Side-chain changes in a nanobody against a DUF3892 domain-containing protein

The target is a DUF3892 domain-containing protein from Nitrososphaerota.

Target sequence, possibly a single domain of the protein: MLWRFCQINPYLGISKVRYDKDHTCIDSAIQHLIDDDGVHEGKLVTRKDILSNLYNRIIFKVIIPGPNNTWDYGADIKIVTIHGTDYIKTDSNPIPCDKIGNLPEY

Starting nanobody, numbered sequentially rather than by an antibody scheme: QVQLVESGGGLVQAGGSLRLSCAASGSTLADLVVGWYRQAPGKQREVVATSFSPDNTYYADSVKGRFTISRDNDKNTVDLQMNNLKPEDTADYYCRATDRGSRSPSDQYWGQGTQVTVSS

This is the structural model for those sequences.
Amino acid sequence: MLWRFCQINPYLGISKVRYDKDHTCIDSAIQHLIDDDGVHEGKLVTRKDILSNLYNRIIFKVIIPGPNNTWDYGADIKIVTIHGTDYIKTDSNPIPCDKIGNLPEY
Amino acid sequence: QVQLVESGGGLVQAGGSLRLSCAASGSTLADLVVGWYRQAPGKQREVVATSFSPDNTYYADSVKGRFTISRDNDKNTVDLQMNNLKPEDTADYYCRATDRGSRSPSDQYWGQGTQVTVSS
């Protein structure tokens, strides 16, 4: 079938984040399905939801709104374990906090 | 070799319900991202529902509140319950499964489809 050569595998993106008061842990985020139809409407998810998806090896990226209703696709979101504690990060530095790029906060 | 087979399509009156089923052989659907897609004549294919896990599902706006995707790990199936059907839901419906963590389109599987016709 022609469309199976044009299909991307579905994955997830995060466009906005809310951290706790100390900016140590993600409290909540806006999560989107991303597929061949583009970036879909977001939904609110918790830190626990994000971790569950990451433990299940689902691909996650930061995404940033661009001009003319477009999206810029950023770094992969991953788990980094520091002193036995899992953190949600886009880099591998050993700072013991969640940090997923410089996404808009709400 | 992974094979997906859709079933449950047919003719139904507007306002009615159908349940589609996607059965897999050669792989375990619980380990895959599974979605339902549809294509009406003369239209582009669109995603209807995507399940990353039992608790992580997405729906097209046109079907939210009417359609539910669900998994049955014992039967190795992923179902689409379609309620309050409308004539615009008429299409060929396809099951798709993709490997988790894969970015390659070669790691995807499609069924042959099942036809749904909703009469007014």
């Amino acid at each position: 079938m022609l469309w199976r050569f044009c299909q991307i595998n579905p994955y997830l993106g995060i466009s906005k984040v809310r951290y706790d008061k100390d900016h140590t842990c993600i409290d909540s985020a806006i999560q989107h399905l991303i597929d061949d139809d583009g970036v879909h409407e977001g939904k609110l998810v918790t830190r626990k939801d994000i971790l569950s998806n990451l433990y299940n090896r689902i691909i996650f990226k930061v995404i940033i709104p661009g001009p003319n209703n477009t999206w810029d696709y950023g770094a992969d979101i991953k788990i980094v374990t520091i002193h036995g504690t899992d953190y949600i990060k886009t880099d591998s530095n050993p700072i013991p906090c969640d940090k997923i790029g410089n996404l808009p906060e709400y | 070799q992974v094979q997906l087979v859709e079933s449950g399509g047919g003719l139904v009156q507007a306002g009615g319900s159908l349940r589609l089923s996607c059965a897999a052989s050669g792989s375990t659907l619980a380990d895959l991202v599974v979605g339902w897609y549809r294509q009406a004549p003369g239209k582009q294919r669109e995603v209807v529902a995507t399940s990353f896990s039992p608790d992580n599902t997405y729906y097209a706006d046109s079907v939210k509140g009417r359609f539910t995707i669900s998994r049955d790990n014992d039967k190795n199936t992923v179902d689409l319950q379609m309620n309050n059907l409308k004539p615009e839901d008429t299409a060929d419906y396809y099951c798709r499964a993709t490997d988790r963590g894969s970015r390659s389109p070669s790691d995807q599987y499609w069924g042959q489809g099942t036809q749904v016709t909703v009469s007014s």

Every structure and every effect on binding described here is a computed prediction, not a measurement.

1. We begin with F52L+G101A, and the predicted call is reduced binding. The binder's Phe52, in CDR2, rests against a largely hydrophobic target patch of Pro10, Tyr11, Leu12, Leu33 and Ile58. The smaller leucine no longer reaches Pro10 or Tyr11. In CDR3, replacing Gly101 with alanine removes a backbone-to-backbone hydrogen bond with target Arg57. Either loss could explain the result, and the starting design remains the running best.

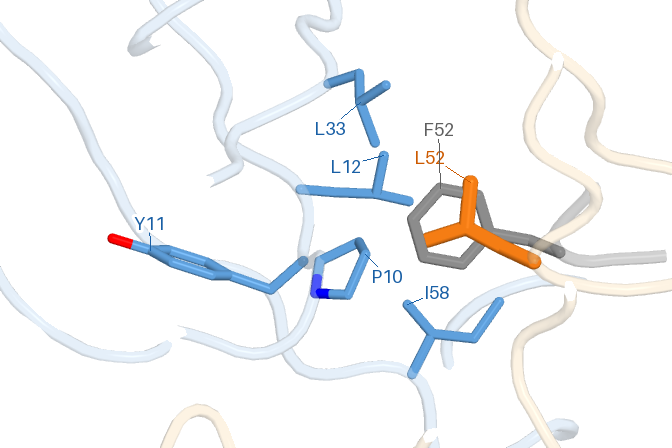
F52L beside target Pro10, Tyr11, Leu12, Leu33 and Ile58, with the old side chain gray, the new one orange and target residues blue. In every panel, a dashed line is a polar contact in that particular model; the discussion ignores those that don't recur across predictions.

2. With F52L+R103T installed, the nanobody is expected to be an inferior binder. Leu52 keeps target Tyr11 this time but again misses Pro10. In CDR3, Arg103 lies against target Ile59 and forms a salt bridge with Asp76, whereas the short threonine only grazes target Asn9 and Ile59. The salt bridge from binder Lys64 to target Glu41 also disappears.

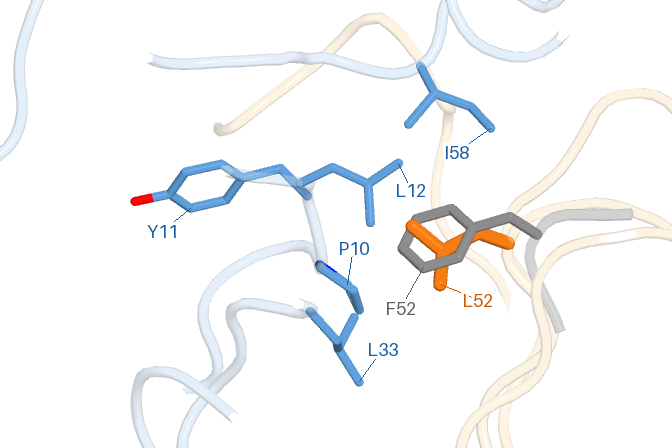
F52L among target Pro10, Tyr11, Leu12, Leu33 and Ile58.

3. The modelled complex bearing S102I+R103N is about as tight as that of the running best. Asn103 makes no lasting contact, but Ile102 takes over the packing against target Ile59, giving up serine's backbone hydrogen bond to target Asn9. Framework residues Trp110 and Gly111 also engage target Arg4. Gains and losses may cancel, and the changes are not kept.

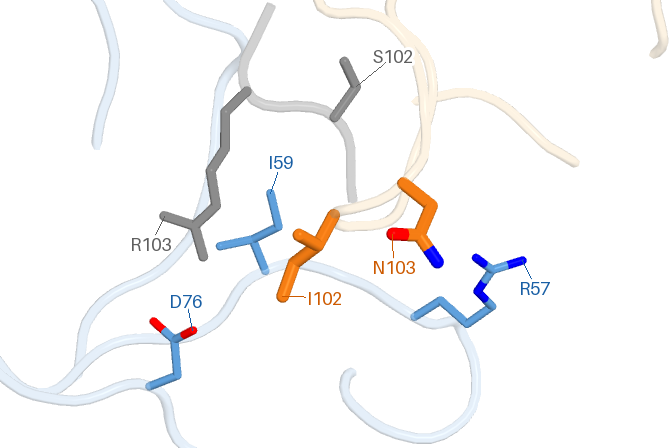
S102I+R103N near target Arg57, Ile59 and Asp76, with the old binder laid onto the new pose.

4. Next comes D31N, predicted to do essentially nothing to binding. Neither aspartate nor asparagine at this CDR1 position holds a contact with the target, so removing the charge probably has little to disturb. The starting design stays in place.

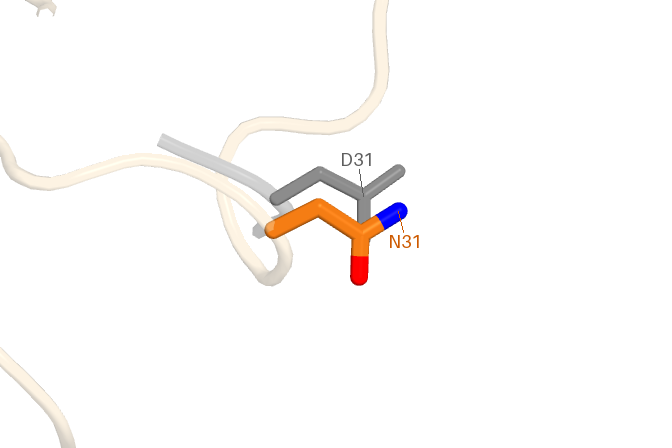
D31N, with no target residue near enough to be drawn.

5. Carrying V33I, the nanobody is predicted to be a superior binder. Val33 in CDR1 touches target Pro10; isoleucine, one carbon larger, also reaches Ile58, plausibly filling space beside the patch that binder Phe52 covers. Elsewhere, binder Arg45 gains a salt bridge with target Asp37, binder Gln108 meets target Cys6, and binder Trp110 hydrogen-bonds to the backbone of target Arg4. This candidate becomes the running best.

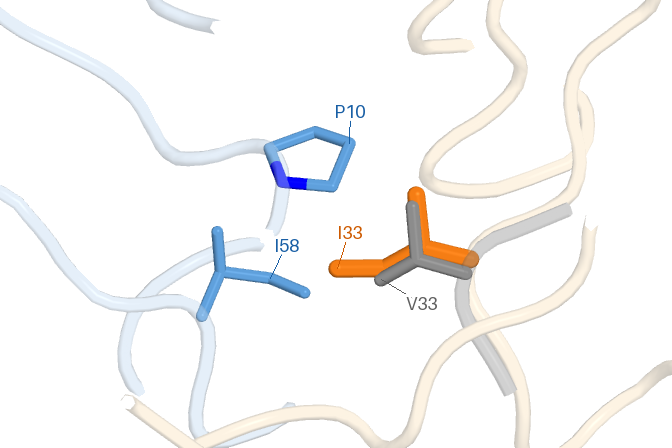
V33I with target Pro10 and Ile58.

6. With R96K+R100H, both in CDR3, the computed complex is likely looser than with the running best. Arg96 lies against target Cys6 and Pro10 and hydrogen-bonds to the Ile8 backbone. Lysine, lacking the broad guanidinium group, only skims that stretch. His100 preserves contact with target Ile58 while trading a hydrogen bond with target Arg57 for one with target Asn56. The loss at 96 looks the likelier cause, though it is not tested alone.

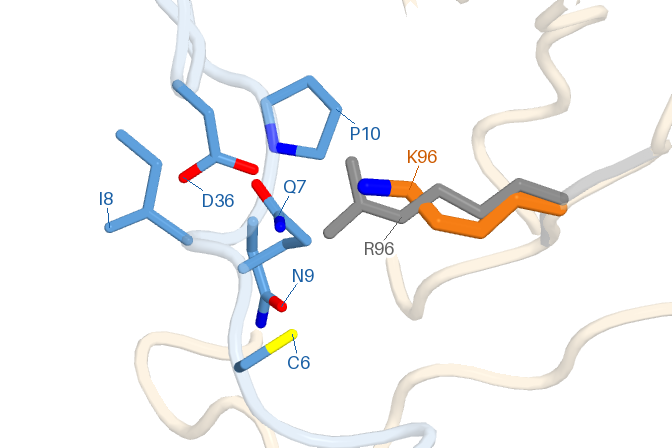
R96K alongside target Cys6 through Pro10 and Asp36.

7. For R100K+S104D, the predicted call is enhanced binding. Lys100 stays on target Ile58 and exchanges the backbone hydrogen bond to target Arg57 for packing and a hydrogen bond with target Asn56. Asp104, also in CDR3, keeps serine's backbone bond to target Asn9. Binder Asp31 now forms a salt bridge with target Arg57, while binder Arg45 loses its bridge to target Asp37. The credit cannot be divided, and both changes are carried forward.

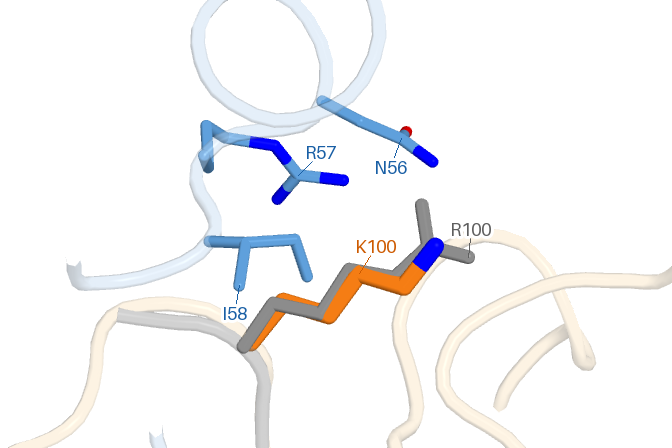
R100K next to target Asn56, Arg57 and Ile58.

8. Once Y58F+Q108N is installed, the nanobody is expected to bind better. In CDR2, Tyr58 hydrogen-bonds to target Gln31 and touches Leu12, His32, Leu33 and Lys43; without the hydroxyl, the ring settles against target Leu33 and His40. In CDR3, shortening Gln108 to asparagine moves its contacts from target Phe5 and Cys6 to Asn9, a natural hydrogen-bonding partner for an amide. Binder Tyr37, Val47 and Asn56 gain contacts with target Asp35, Leu33 and Gln31 respectively, suggesting a wider adjustment of the fit. Both changes join the running best.

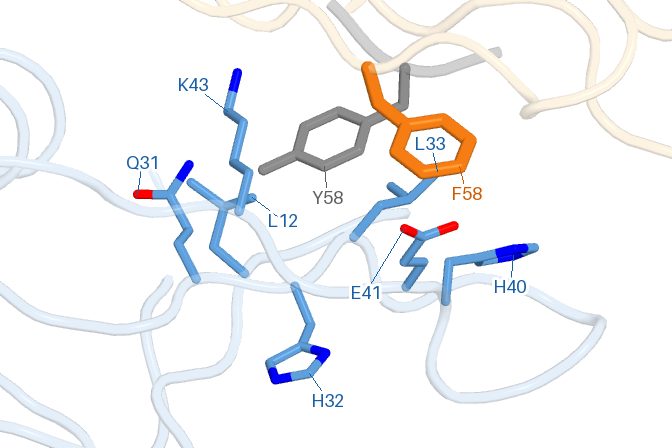
Y58F amid target residues including Gln31, Leu33, His40 and Lys43.

9. The complex bearing K100V+S102H is predicted to be far looser than that of the running best. Val100 touches target Arg57 and Ile58, but its nonpolar side chain cannot replace lysine's hydrogen bond to target Asn56. His102 retains the backbone bond to target Asn9, yet binder Asn108 loses its own hydrogen bond there, and binder Asp31 loses its salt bridge. A disrupted polar network is a reasonable explanation, with either change possibly responsible.

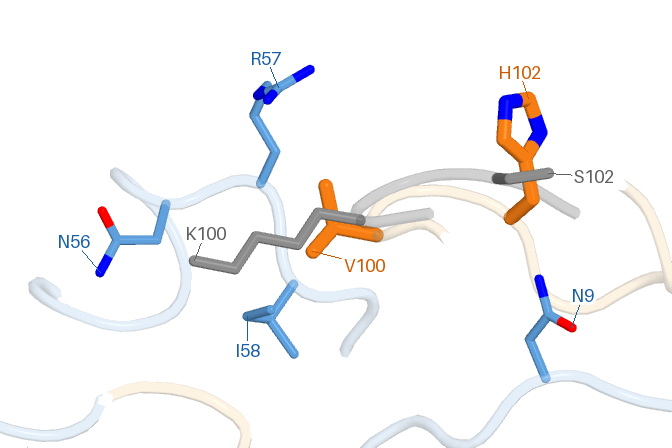
K100V+S102H with target Asn9, Asn56, Arg57 and Ile58.

10. Now F52L+R103T is applied to the current running best, and the prediction is greatly reduced binding. Leu52 loses target Pro10 and Tyr11, while Thr103 gives up the salt bridge to target Asp76 and most of the contact with Ile59. Hydrogen bonds from binder Asn56 to target Gln31 and from binder Lys100 to target Asn56 also go. The intervening improvements have not made this pair tolerable.

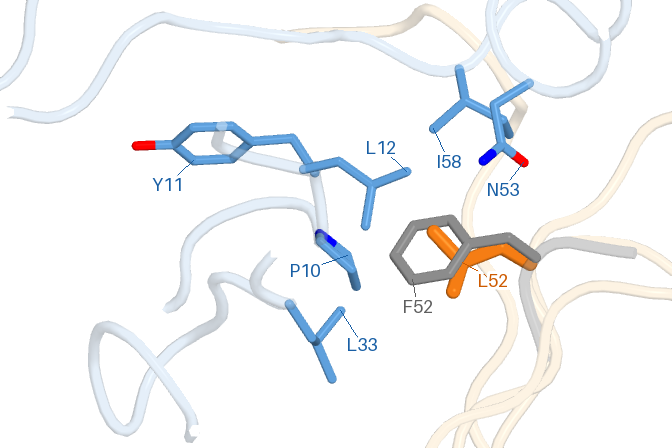
F52L facing target Pro10, Tyr11, Leu12, Leu33, Asn53 and Ile58.

11. With D31N in the current running best, the nanobody is expected to be an equivalent binder. This time Asp31 has a salt bridge with target Arg57 to lose, and neutral asparagine makes no stable contact in its place. The bridge therefore seems to contribute little, as is common when water competes for charged groups. Asp31 stays.

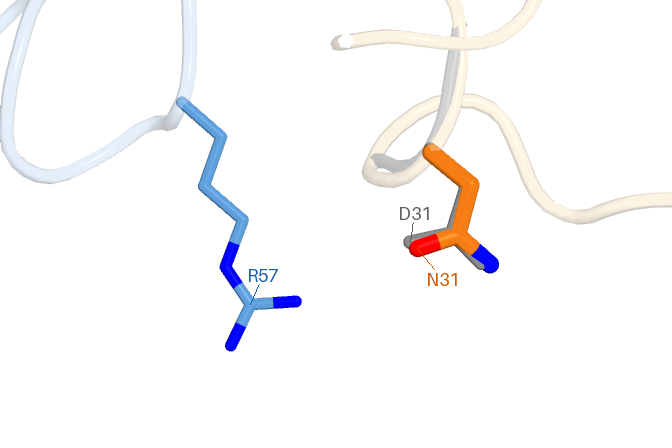
D31N near target Arg57.

12. The modelled complex with D104K+P105N is likely looser than with the running best. Lys104 preserves the backbone hydrogen bond to target Asn9, and Asn105 adds one to the backbone of target Gln7, a residue that proline only brushes. However, binder Lys100 loses its hydrogen bond to target Asn56. Reversing a charge or removing proline's rigidity may unsettle CDR3 by more than the new bond repays.

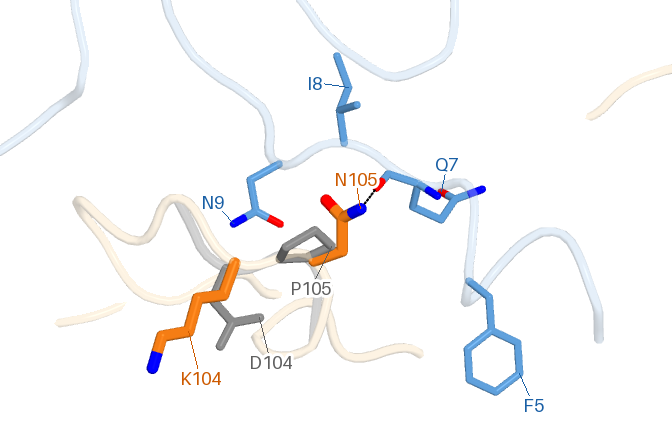
D104K+P105N beside target Phe5, Gln7, Ile8 and Asn9.

13. Consider F52I+D104S, for which the predicted call is much weaker binding. Ile52 holds target Leu12 and Ile58 but abandons Pro10, Tyr11 and Leu33, and nearby binder Asn56 loses contacts with target Gln31 and Asn53. Ser104 keeps the backbone bond to target Asn9. The contacts point toward the missing aromatic ring, although removing the charge at 104 may contribute.

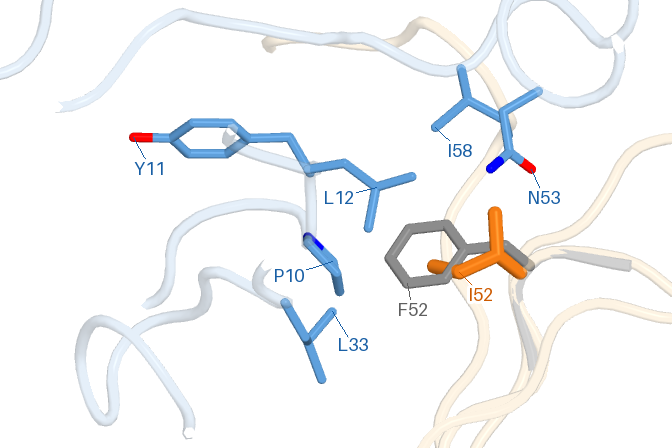
F52I with target Pro10, Tyr11, Leu12, Leu33, Asn53 and Ile58.

14. Given T57I, the nanobody is predicted to bind about equally well. This CDR2 residue hydrogen-bonds to target Lys43 through its backbone, which isoleucine does just as threonine does. The bond between binder Gly101 and target Arg57 drops out without evident cost. The change is not adopted.

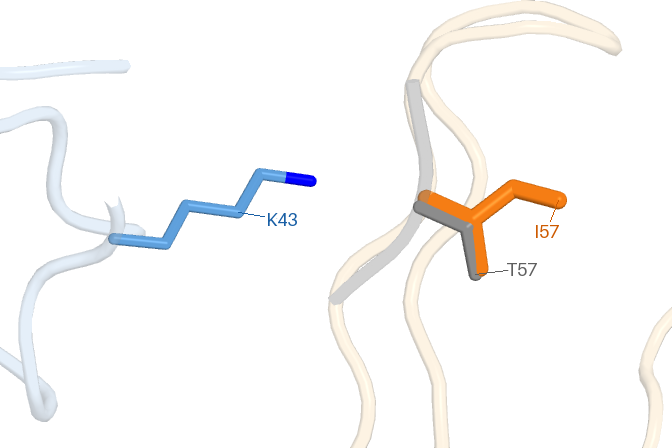
T57I next to target Lys43.

15. The complex bearing F52Y is computed to be looser than that of the running best. Tyrosine keeps target Leu12, Leu33 and Ile58 but loses Pro10 and Tyr11, while binder Thr50 comes off target Leu33. Because this change is made alone, it indicates that an aromatic ring is not sufficient. The added hydroxyl probably fits poorly in this hydrophobic patch and shifts the ring.

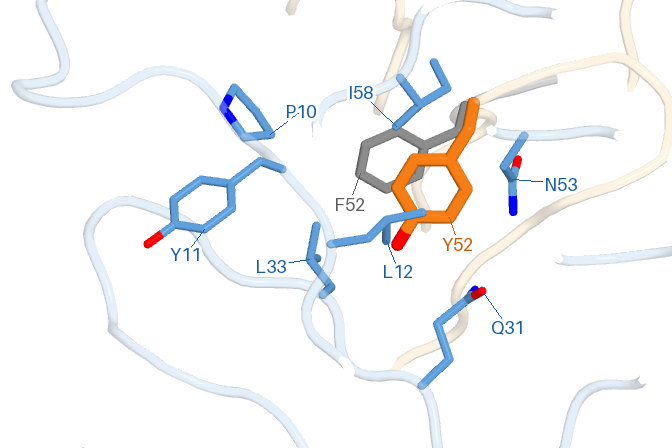
F52Y among target residues including Pro10, Tyr11, Leu12, Leu33 and Ile58.

16. Turning to T98V+D104G, we find sharply reduced predicted binding. Val98, in CDR3, sits against target Asn9 and Pro10 as threonine does, and Gly104 keeps the backbone bond to Asn9. The contacts do not explain the drop. Losing threonine's hydroxyl, losing aspartate's charge and adding glycine's flexibility are all possible causes.

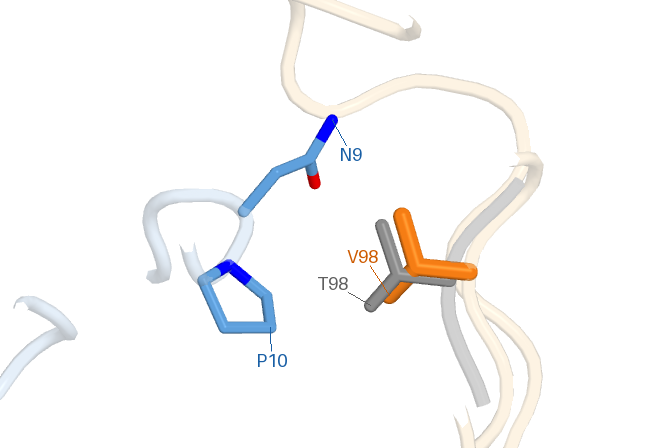
T98V beside target Asn9 and Pro10.

17. With T98S+S102N in place, the nanobody is expected to be a poorer binder. Ser98 retains a hydroxyl and touches target Asn9 but, lacking threonine's methyl group, misses Pro10. Asn102 keeps its backbone bond to target Asn9, while binder Asp104 loses such a bond and binder Asp99 gains one. Reduced packing or a rearranged loop could account for the result.

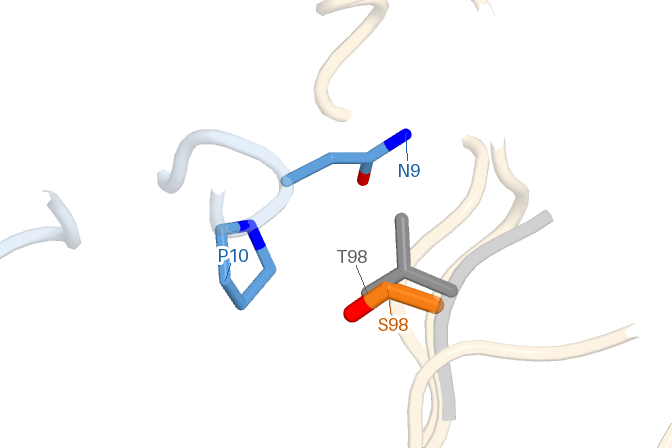
T98S with target Asn9 and Pro10.

18. For T98I, the predicted complex is looser than with the running best. Isoleucine touches target Asn9 and Pro10 just as threonine does, so the contacts offer no explanation. Taken with the valine and serine candidates, this suggests that the site suits threonine's combination of a hydroxyl and a compact branched shape, though only isoleucine is tested alone.

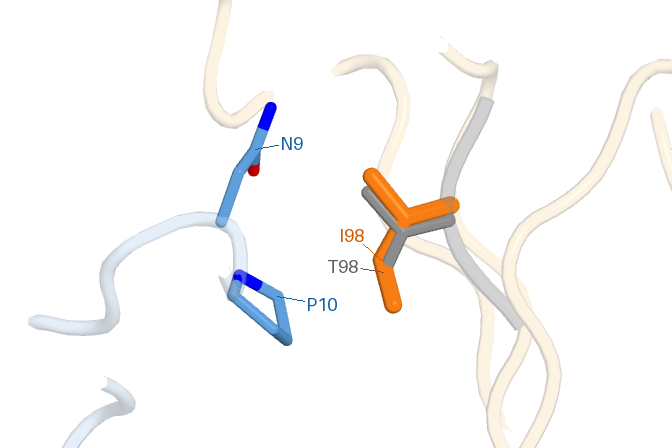
T98I against target Asn9 and Pro10.

The best design overall is candidate 8, which carries V33I+Y58F+R100K+S104D+Q108N. It is predicted to bind far better than the starting nanobody, and its interface is modelled with confidence.

Final sequence: QVQLVESGGGLVQAGGSLRLSCAASGSTLADLIVGWYRQAPGKQREVVATSFSPDNTFYADSVKGRFTISRDNDKNTVDLQMNNLKPEDTADYYCRATDKGSRDPSDNYWGQGTQVTVSS

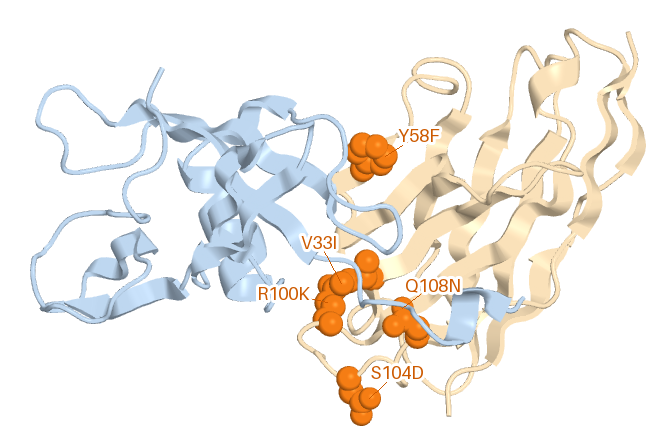
The whole final complex, with the target pale blue, the binder pale orange and the side chains that differ from the start as orange spheres.

What does this target want from a binder? The predictions favor close hydrophobic cover of target Pro10, Tyr11, Leu12, Leu33 and Ile58. Binder Phe52 spans that patch, supported by Ile33 and Phe58. Of the retained changes, only V33I is shown to help by itself; the others arrive in pairs.

Around the patch, the predictions favor a polar CDR3. Binder Arg96, Thr98 and Asn108, together with the backbones of Ser102 and Asp104, hold the target loop from Ile8 to Pro10. Long, positively charged side chains reach further, Lys100 to target Asn56 and Arg103 to target Ile59 and Asp76, although Arg103 can give way to asparagine when Ile102 accompanies it. The framework adds contacts that no candidate tests directly, with Arg45 pairing with target Asp36 and Asp37, and Trp110 lying against target Trp3, Arg4 and Gln7.

In the binder, the predictions argue against leucine, isoleucine or tyrosine at 52, each of which loses target Pro10, and against replacing Thr98. Candidates that replace Arg96, Lys100 or Asp104 also fare worse, though always alongside another change. Asparagine at 31 and isoleucine at 57 are tolerated but bring no predicted gain.